Engineer: What surface of the target does the binder cover?

Analyst: A largely nonpolar helical patch on a Streptomyces response regulator transcription factor, along with a neighbouring turn. The 90-residue minibinder lays its third and fourth helices across it. Every structure and binding outcome here is a computed prediction, with no assay behind it.

Engineer: The target sequence is: MNLLTAREKEVLLHLGTGAGNRELAGKLGIAERTVKAHIQRIVMKLDQSTRLEAAVLSVLAHNLLCADPECRPCNTPGAQHQRAGVALS

The starting binder is: SAELMRVLRELERGTERALRAMERGDKRGERRAVRDVERILRKLARVPATRQEKHFIRNLSNVLRIAIAEGKEDPRALRAFLRLFRGYLQ

Predicted starting complex, target first:
Amino acid sequence: MNLLTAREKEVLLHLGTGAGNRELAGKLGIAERTVKAHIQRIVMKLDQSTRLEAAVLSVLAHNLLCADPECRPCNTPGAQHQRAGVALS
Amino acid sequence: SAELMRVLRELERGTERALRAMERGDKRGERRAVRDVERILRKLARVPATRQEKHFIRNLSNVLRIAIAEGKEDPRALRAFLRLFRGYLQ
Repeated sequence: MNLLTAREKEVLLHLGTGAGNRELAGKLGIAERTVKAHIQRIVMKLDQSTRLEAAVLSVLAHNLLCADPECRPCNTPGAQHQRAGVALS
Repeated sequence: SAELMRVLRELERGTERALRAMERGDKRGERRAVRDVERILRKLARVPATRQEKHFIRNLSNVLRIAIAEGKEDPRALRAFLRLFRGYLQ
């Protein structure tokens, strides 16, 4: 998490929605191949094996990703800010 | 909430059944297990929940469906989902 750039954190948060590369590219205003490159770097930096593992981490560790009031995925209706389920069980 | 955690643990058990069927090559068992997971996901969507919990449920559901679709060709996708999800439920 701490090694991710602001752009990589934004991509990772959107990965947690289940969005594909075309949808992400549209939301971010960039080419699909640029999205793929971001995802490859994210997966490597998180020491995971696949895009899917990064997406699962995004969902399950959302509170660690979303500290910014400008977080676009968190500004979607239904965004989860508490993450208490990860820490409190 | 206690109801949310109960249904999430039900989802974990259903996901494991789907994974085991995929690993065995049991196509009929896989179809049944996947239908059960979908039923549990619909139940999860109806659990009384905060706005934040509803977002979590939606995203978890979306990613699990992807893991299941990929798992039909490669069980490793669903196995990875289950491993991480179990860590979360501890």

How do they meet?

Analyst: From binder helix 3, F56, L60, V63, I66 and A67 cover a strip formed by target L52, A55, V56, V59 and L60. Binder N59 lies against target G16, T17 and V59, and binder N62 hydrogen-bonds to the backbone of target T17. From helix 4, A80, F81, L84 and Y88 cover target E53, V56, L57 and L60, while binder R83 forms a salt bridge with target E53. Each candidate puts one replacement into the binder and is compared with the parent sequence, the best design up to that point.

Engineer: Does E70Y hurt the binder's binding?

Analyst: Yes, predicted binding falls sharply. Binder E70, on helix 3, only grazes target L52, and with tyrosine there the binder has no reliable placement. An aromatic ring beside a leucine sounds reasonable, and such a faint original contact doesn't explain the loss.

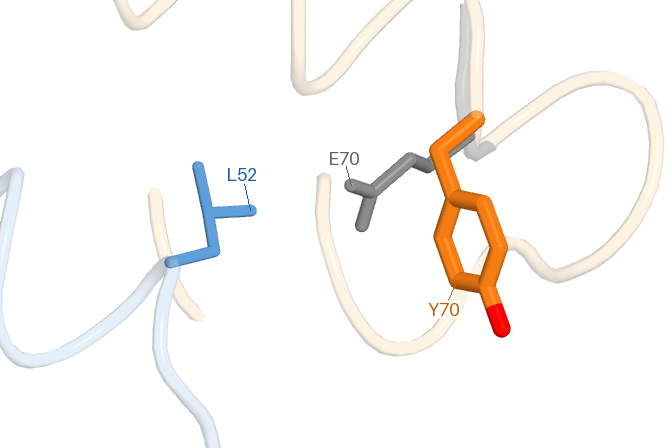
Binder E70Y near target L52, overlaid on the parent's pose, with the old side chain gray, the new one orange and target residues blue. Each close-up shows one of several predicted models, with close polar atoms joined by dashes; the text counts only contacts that most of the models share.

Engineer: Quick question: does H55M make the binder bind the target better?

Analyst: No, predicted binding stays about the same. Neither histidine nor methionine at this helix 3 position keeps a steady contact with the target, so the parent sequence retains H55.

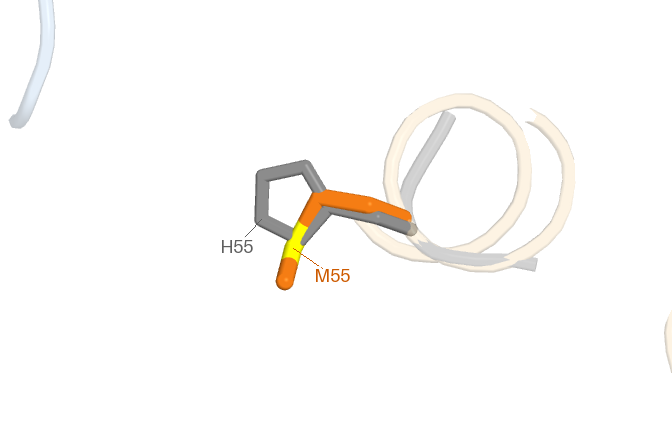
Binder H55M, with the old binder overlaid on the new pose and no target residue near enough to draw.

Engineer: What's the binding verdict on V63N?

Analyst: Unfavorable: much weaker predicted binding. Binder V63 sits mid-interface against target A55 and V56, and the asparagine candidate finds no dependable pose. Burying an amide among nonpolar side chains probably costs it hydrogen bonds to water and offers none in return.

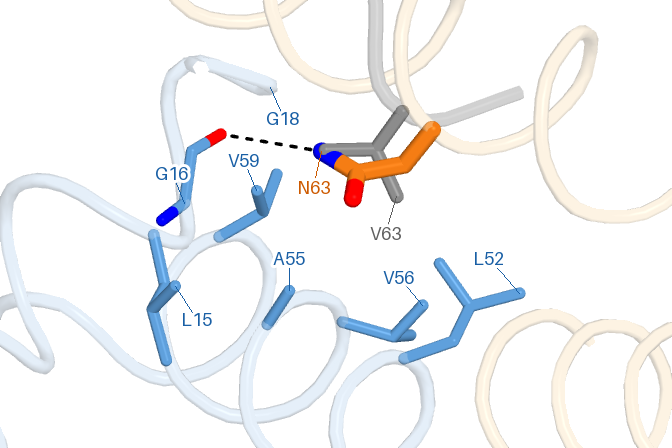
Binder V63N among target L15, G16, G18, L52, A55, V56 and V59.

Engineer: Could A67R weaken the interaction with the target?

Analyst: Yes, it is expected to weaken it greatly. The methyl group of binder A67 rests against target L52, whereas with arginine the docking becomes uncertain. A long, charged side chain likely fits poorly where the helices come so close.

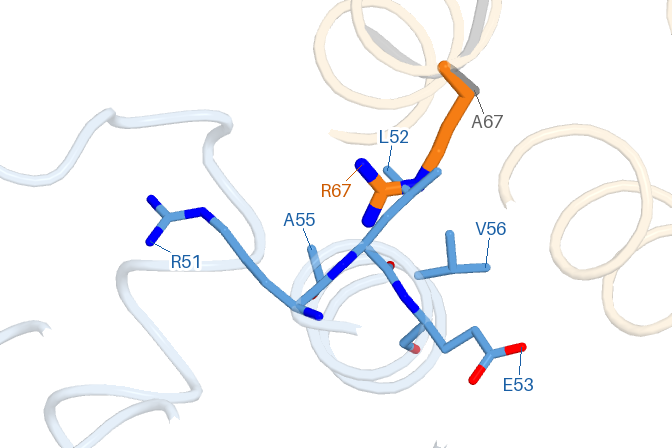
Binder A67R overlaid on the parent's pose, with target R51, L52, E53, A55 and V56.

Engineer: Does Q52R hurt binding?

Analyst: No, it is predicted to help. Binder Q52, early in helix 3, has no lasting target contact. Arginine lies against target N63 and hydrogen-bonds to it, and the pose shifts. Its length and hydrogen-bond donors seem to suit this polar rim. Q52R joins the parent sequence.

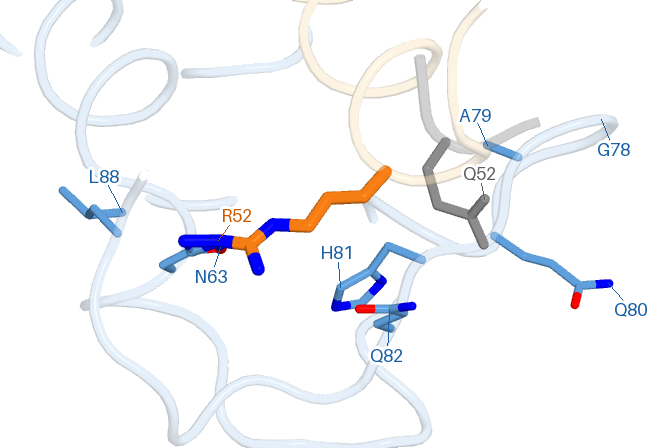
Binder Q52R with target N63, G78, A79, Q80, H81, Q82 and L88.

Engineer: Does A67K make it bind better?

Analyst: No, it binds far worse in the prediction. Where binder A67 touches target L52, lysine leaves the complex without a trustworthy arrangement. As with arginine, length, charge or both could be responsible.

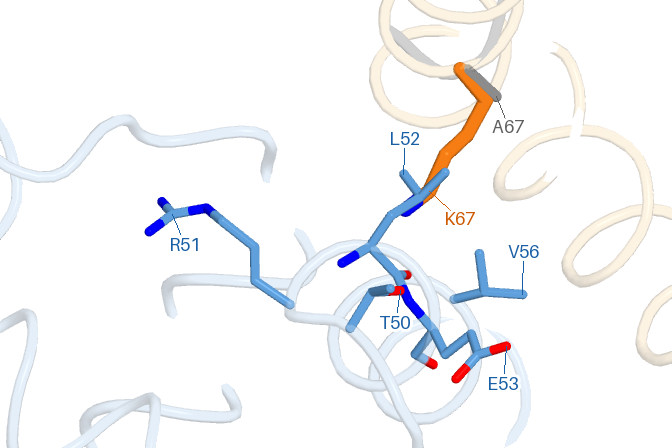
Binder A67K overlaid on the parent's pose, with target T50, R51, L52, E53 and V56.

Engineer: What's the verdict on F81I?

Analyst: Unfavorable: computed binding is much weaker. Binder F81, on helix 4, leans on target V56, and the isoleucine candidate has no clear binding mode. Both side chains are hydrophobic, so shape probably matters: a smaller, branched residue may not fill the ring's space against the target or within the binder.

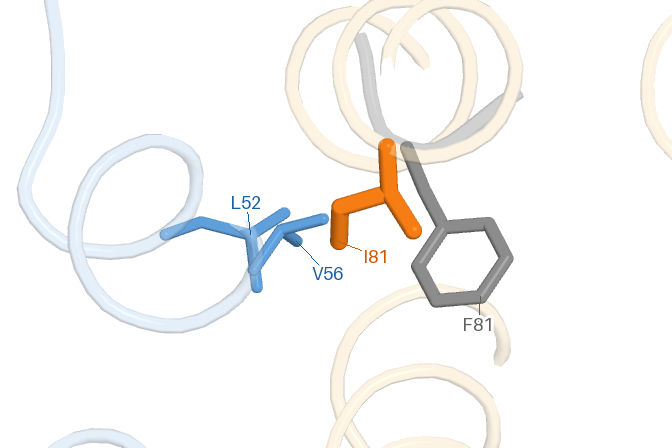
Binder F81I overlaid on the parent's pose, with target L52 and V56.

Engineer: Could R52E weaken the interaction?

Analyst: Yes, a large loss is predicted. Binder R52 hydrogen-bonds to target N63, and with glutamate no convincing pose remains. Glutamate is shorter, oppositely charged and cannot donate that bond. The original glutamine docks without the bond too, so the negative charge may be a liability of its own.

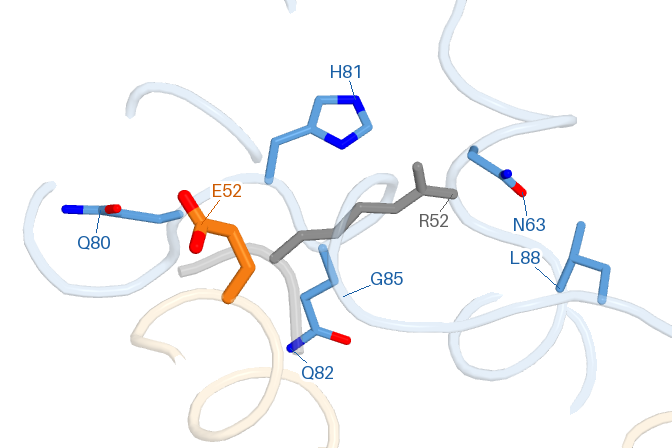
Binder R52E with target N63, Q80, H81, Q82, G85 and L88.

Engineer: Does H55Q hurt binding?

Analyst: Yes, it hurts modelled binding badly. In this parent sequence, binder H55 brushes target H62, P73, A79 and Q80, while glutamine holds no steady contact and the pose moves. Binder L60, V63 and E70 gain contact with target L60, V59 and L52, respectively. But binder A67 leaves target L52, and binder A80 and R83 both lose target E53, salt bridge included. The cost may lie in that rearrangement, though the contacts don't show why glutamine causes it.

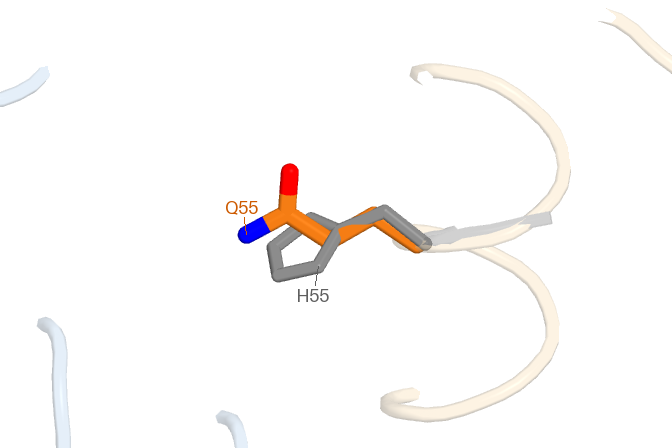
Binder H55Q, with the old binder overlaid on the new pose and no target residue within drawing range.

Engineer: Does A67L improve binding?

Analyst: No, predicted binding is far worse. The close fit of binder A67 against target L52 gives way to an unresolved pose. Leucine is uncharged and fares like arginine and lysine, which points to size as the shared problem.

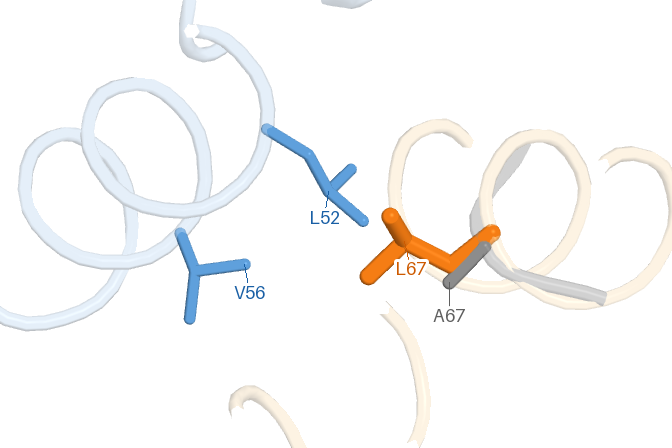
Binder A67L overlaid on the parent's pose, with target L52 and V56.

Engineer: What's the binding verdict on L84K?

Analyst: Favorable: stronger predicted binding. Binder L84, on helix 4, touches target E53, V56 and L57. Lysine keeps those contacts and adds a hydrogen bond to target Q48. Its carbon chain apparently stands in for leucine while its amino group reaches a polar partner. Elsewhere, binder V63 gains target V59, and binder R83 loses its salt bridge to target E53. L84K is carried forward alongside Q52R.

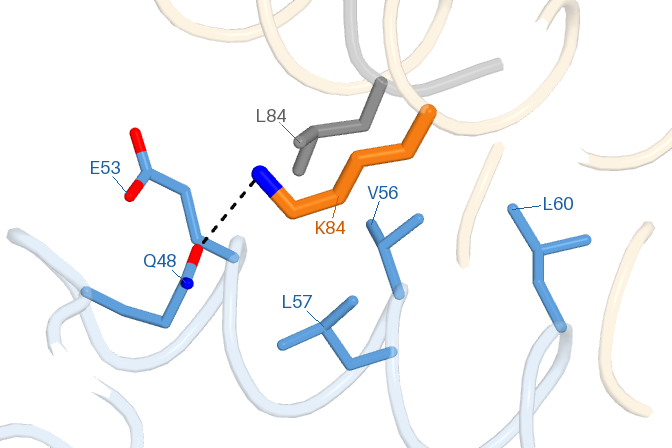
Binder L84K with target Q48, E53, V56, L57 and L60.

Engineer: Could E70S weaken the interaction?

Analyst: Yes, it likely weakens it a great deal. Binder E70 still just skims target L52, yet the serine candidate has no settled pose. Both a larger and a smaller replacement lose here, which the contacts don't account for. Glutamate's charge or its support of the helix might matter.

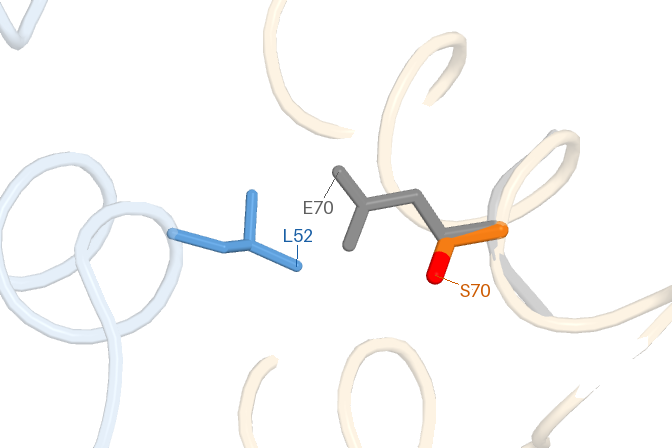
Binder E70S overlaid on the parent's pose, with target L52.

Engineer: Does F56M hurt binding?

Analyst: Yes, severely, according to the prediction. Binder F56, on helix 3, covers target V59 and L60, and with methionine the placement is unreliable. A flexible chain presumably cannot match the broad, rigid face of the ring at this end of the strip.

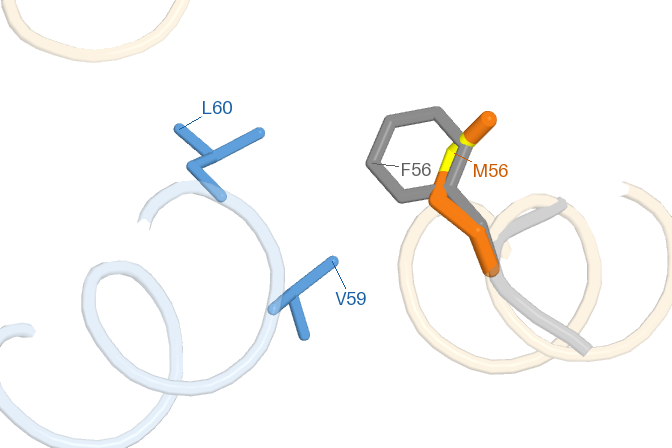
Binder F56M overlaid on the parent's pose, with target V59 and L60.

Engineer: Does F81E make it bind better?

Analyst: No, it is predicted to bind much worse. Swapping the ring of binder F81 for glutamate leaves no credible pose. It would put an acid against nonpolar target V56 and near acidic target E53. Since isoleucine also loses, removing the ring may be enough, with charge an added burden.

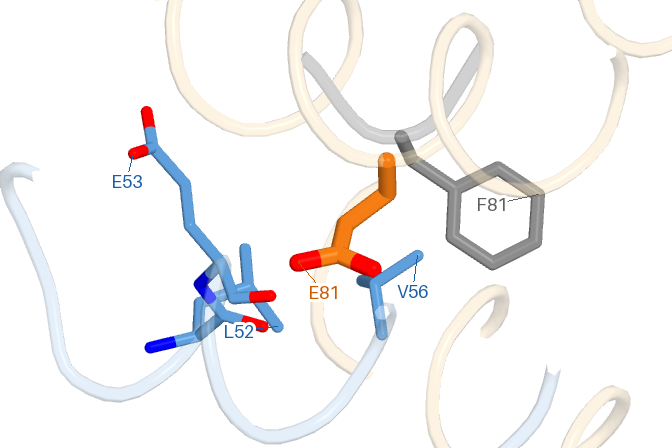
Binder F81E overlaid on the parent's pose, with target L52, E53 and V56.

Engineer: What's the verdict on K84M?

Analyst: Unfavorable: far weaker computed binding. Methionine still touches target V56 and L57, but gives up lysine's hydrogen bond to target Q48 and its contact with target E53. The pose shifts, and binder V63 loses target V59. Methionine resembles lysine's chain without the charged tip, which suggests the tip matters.

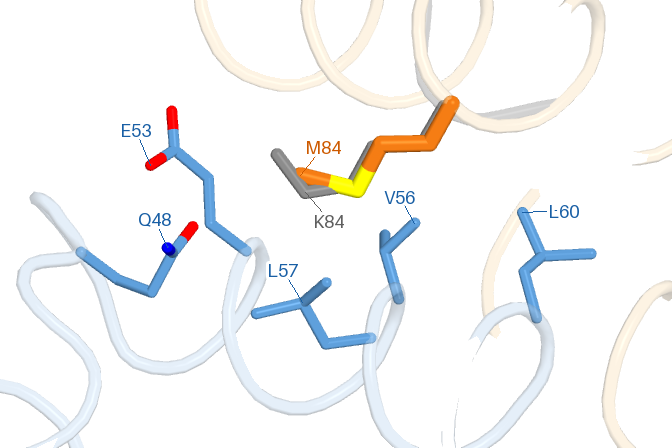
Binder K84M, with the old binder overlaid on the new pose, beside target Q48, E53, V56, L57 and L60.

Engineer: Could K84H weaken the interaction?

Analyst: Yes, it likely does, though the predicted drop is less severe. Histidine touches target V56, L57 and L60 but misses target Q48 and E53. In the shifted pose, binder L60 gains target L60, binder E70 and A77 meet target L52, and binder A80 loses target E53. The new contacts don't seem to make up for lysine's reach and charge.

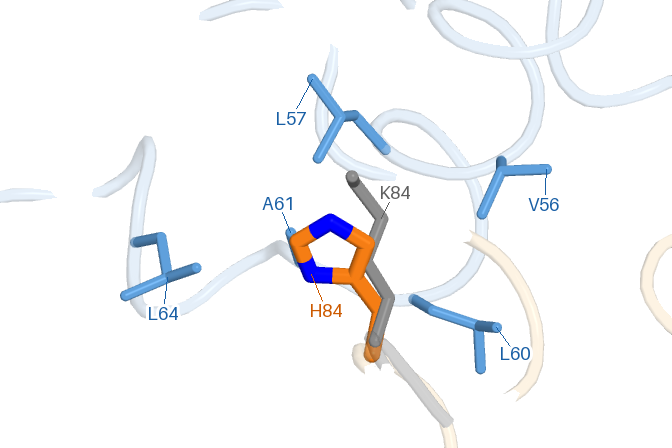
Binder K84H, with the old binder overlaid on the new pose, beside target V56, L57, L60, A61 and L64.

Engineer: Does H55I hurt binding?

Analyst: No, it helps in the prediction. Binder H55 has no stable contact in the current parent sequence, while isoleucine settles against target loop residues Q80 and Q82 as the pose shifts. Its compact, branched shape may give their side chains a firm surface to rest on. Methionine brings no gain in the starting design, so hydrophobicity alone may not suffice, although the backgrounds differ. H55I is kept.

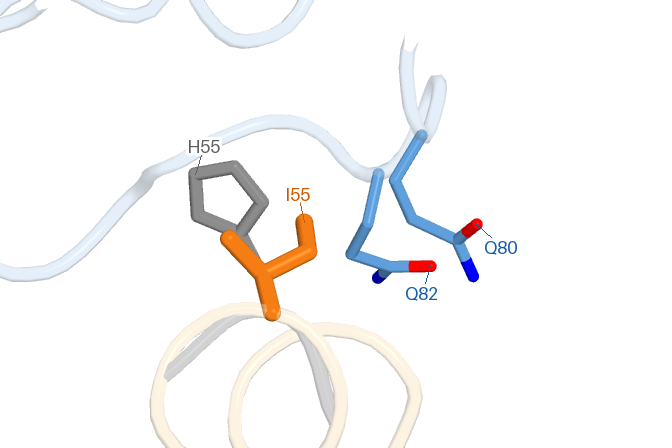
Binder H55I, with the old binder overlaid on the new pose, beside target Q80 and Q82.

Engineer: Which design comes out best overall?

Analyst: The one carrying Q52R, H55I and L84K. Its predicted binding is far better than the starting design's, and its interface is modelled with confidence. Binder R52 now lies against target Q82 and R83 instead of N63, so its earlier hydrogen bond is not a fixed feature. The sequence is: SAELMRVLRELERGTERALRAMERGDKRGERRAVRDVERILRKLARVPATRREKIFIRNLSNVLRIAIAEGKEDPRALRAFLRKFRGYLQ

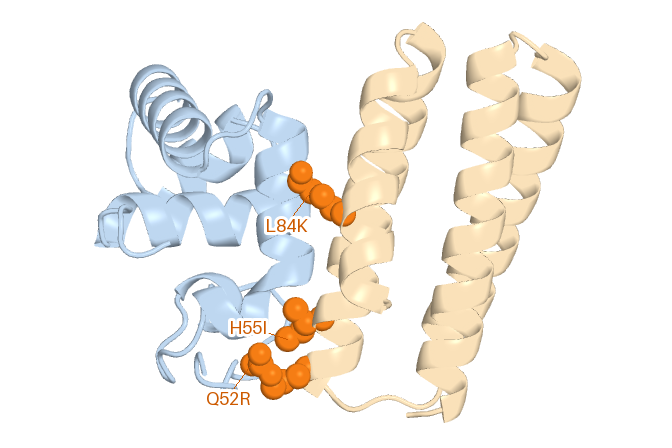
The whole final complex, with the target pale blue, the binder pale orange and side chains that differ from the start as orange spheres.

Engineer: So what does this target want from a binder?

Analyst: The predictions favor a closely fitted nonpolar centre: phenylalanine at binder 56 over target V59 and L60, phenylalanine at binder 81 against target V56, valine at binder 63, and a small alanine at binder 67 facing target L52. Binder N59, L60, N62, I66, A80 and Y88 also hold contacts, though no replacement tests them.

At the edges, they favor lysine at binder 84, spanning the nonpolar surface to reach target Q48, and arginine at binder 52 with isoleucine at binder 55, against the target loop around Q80 to R83. Binder E70 is best kept despite its slight contact.

They disfavor bulk at binder 67, a polar amide at 63 or 55, an acid at 52, giving up either phenylalanine ring, and side chains at 84 that cannot bond to target Q48.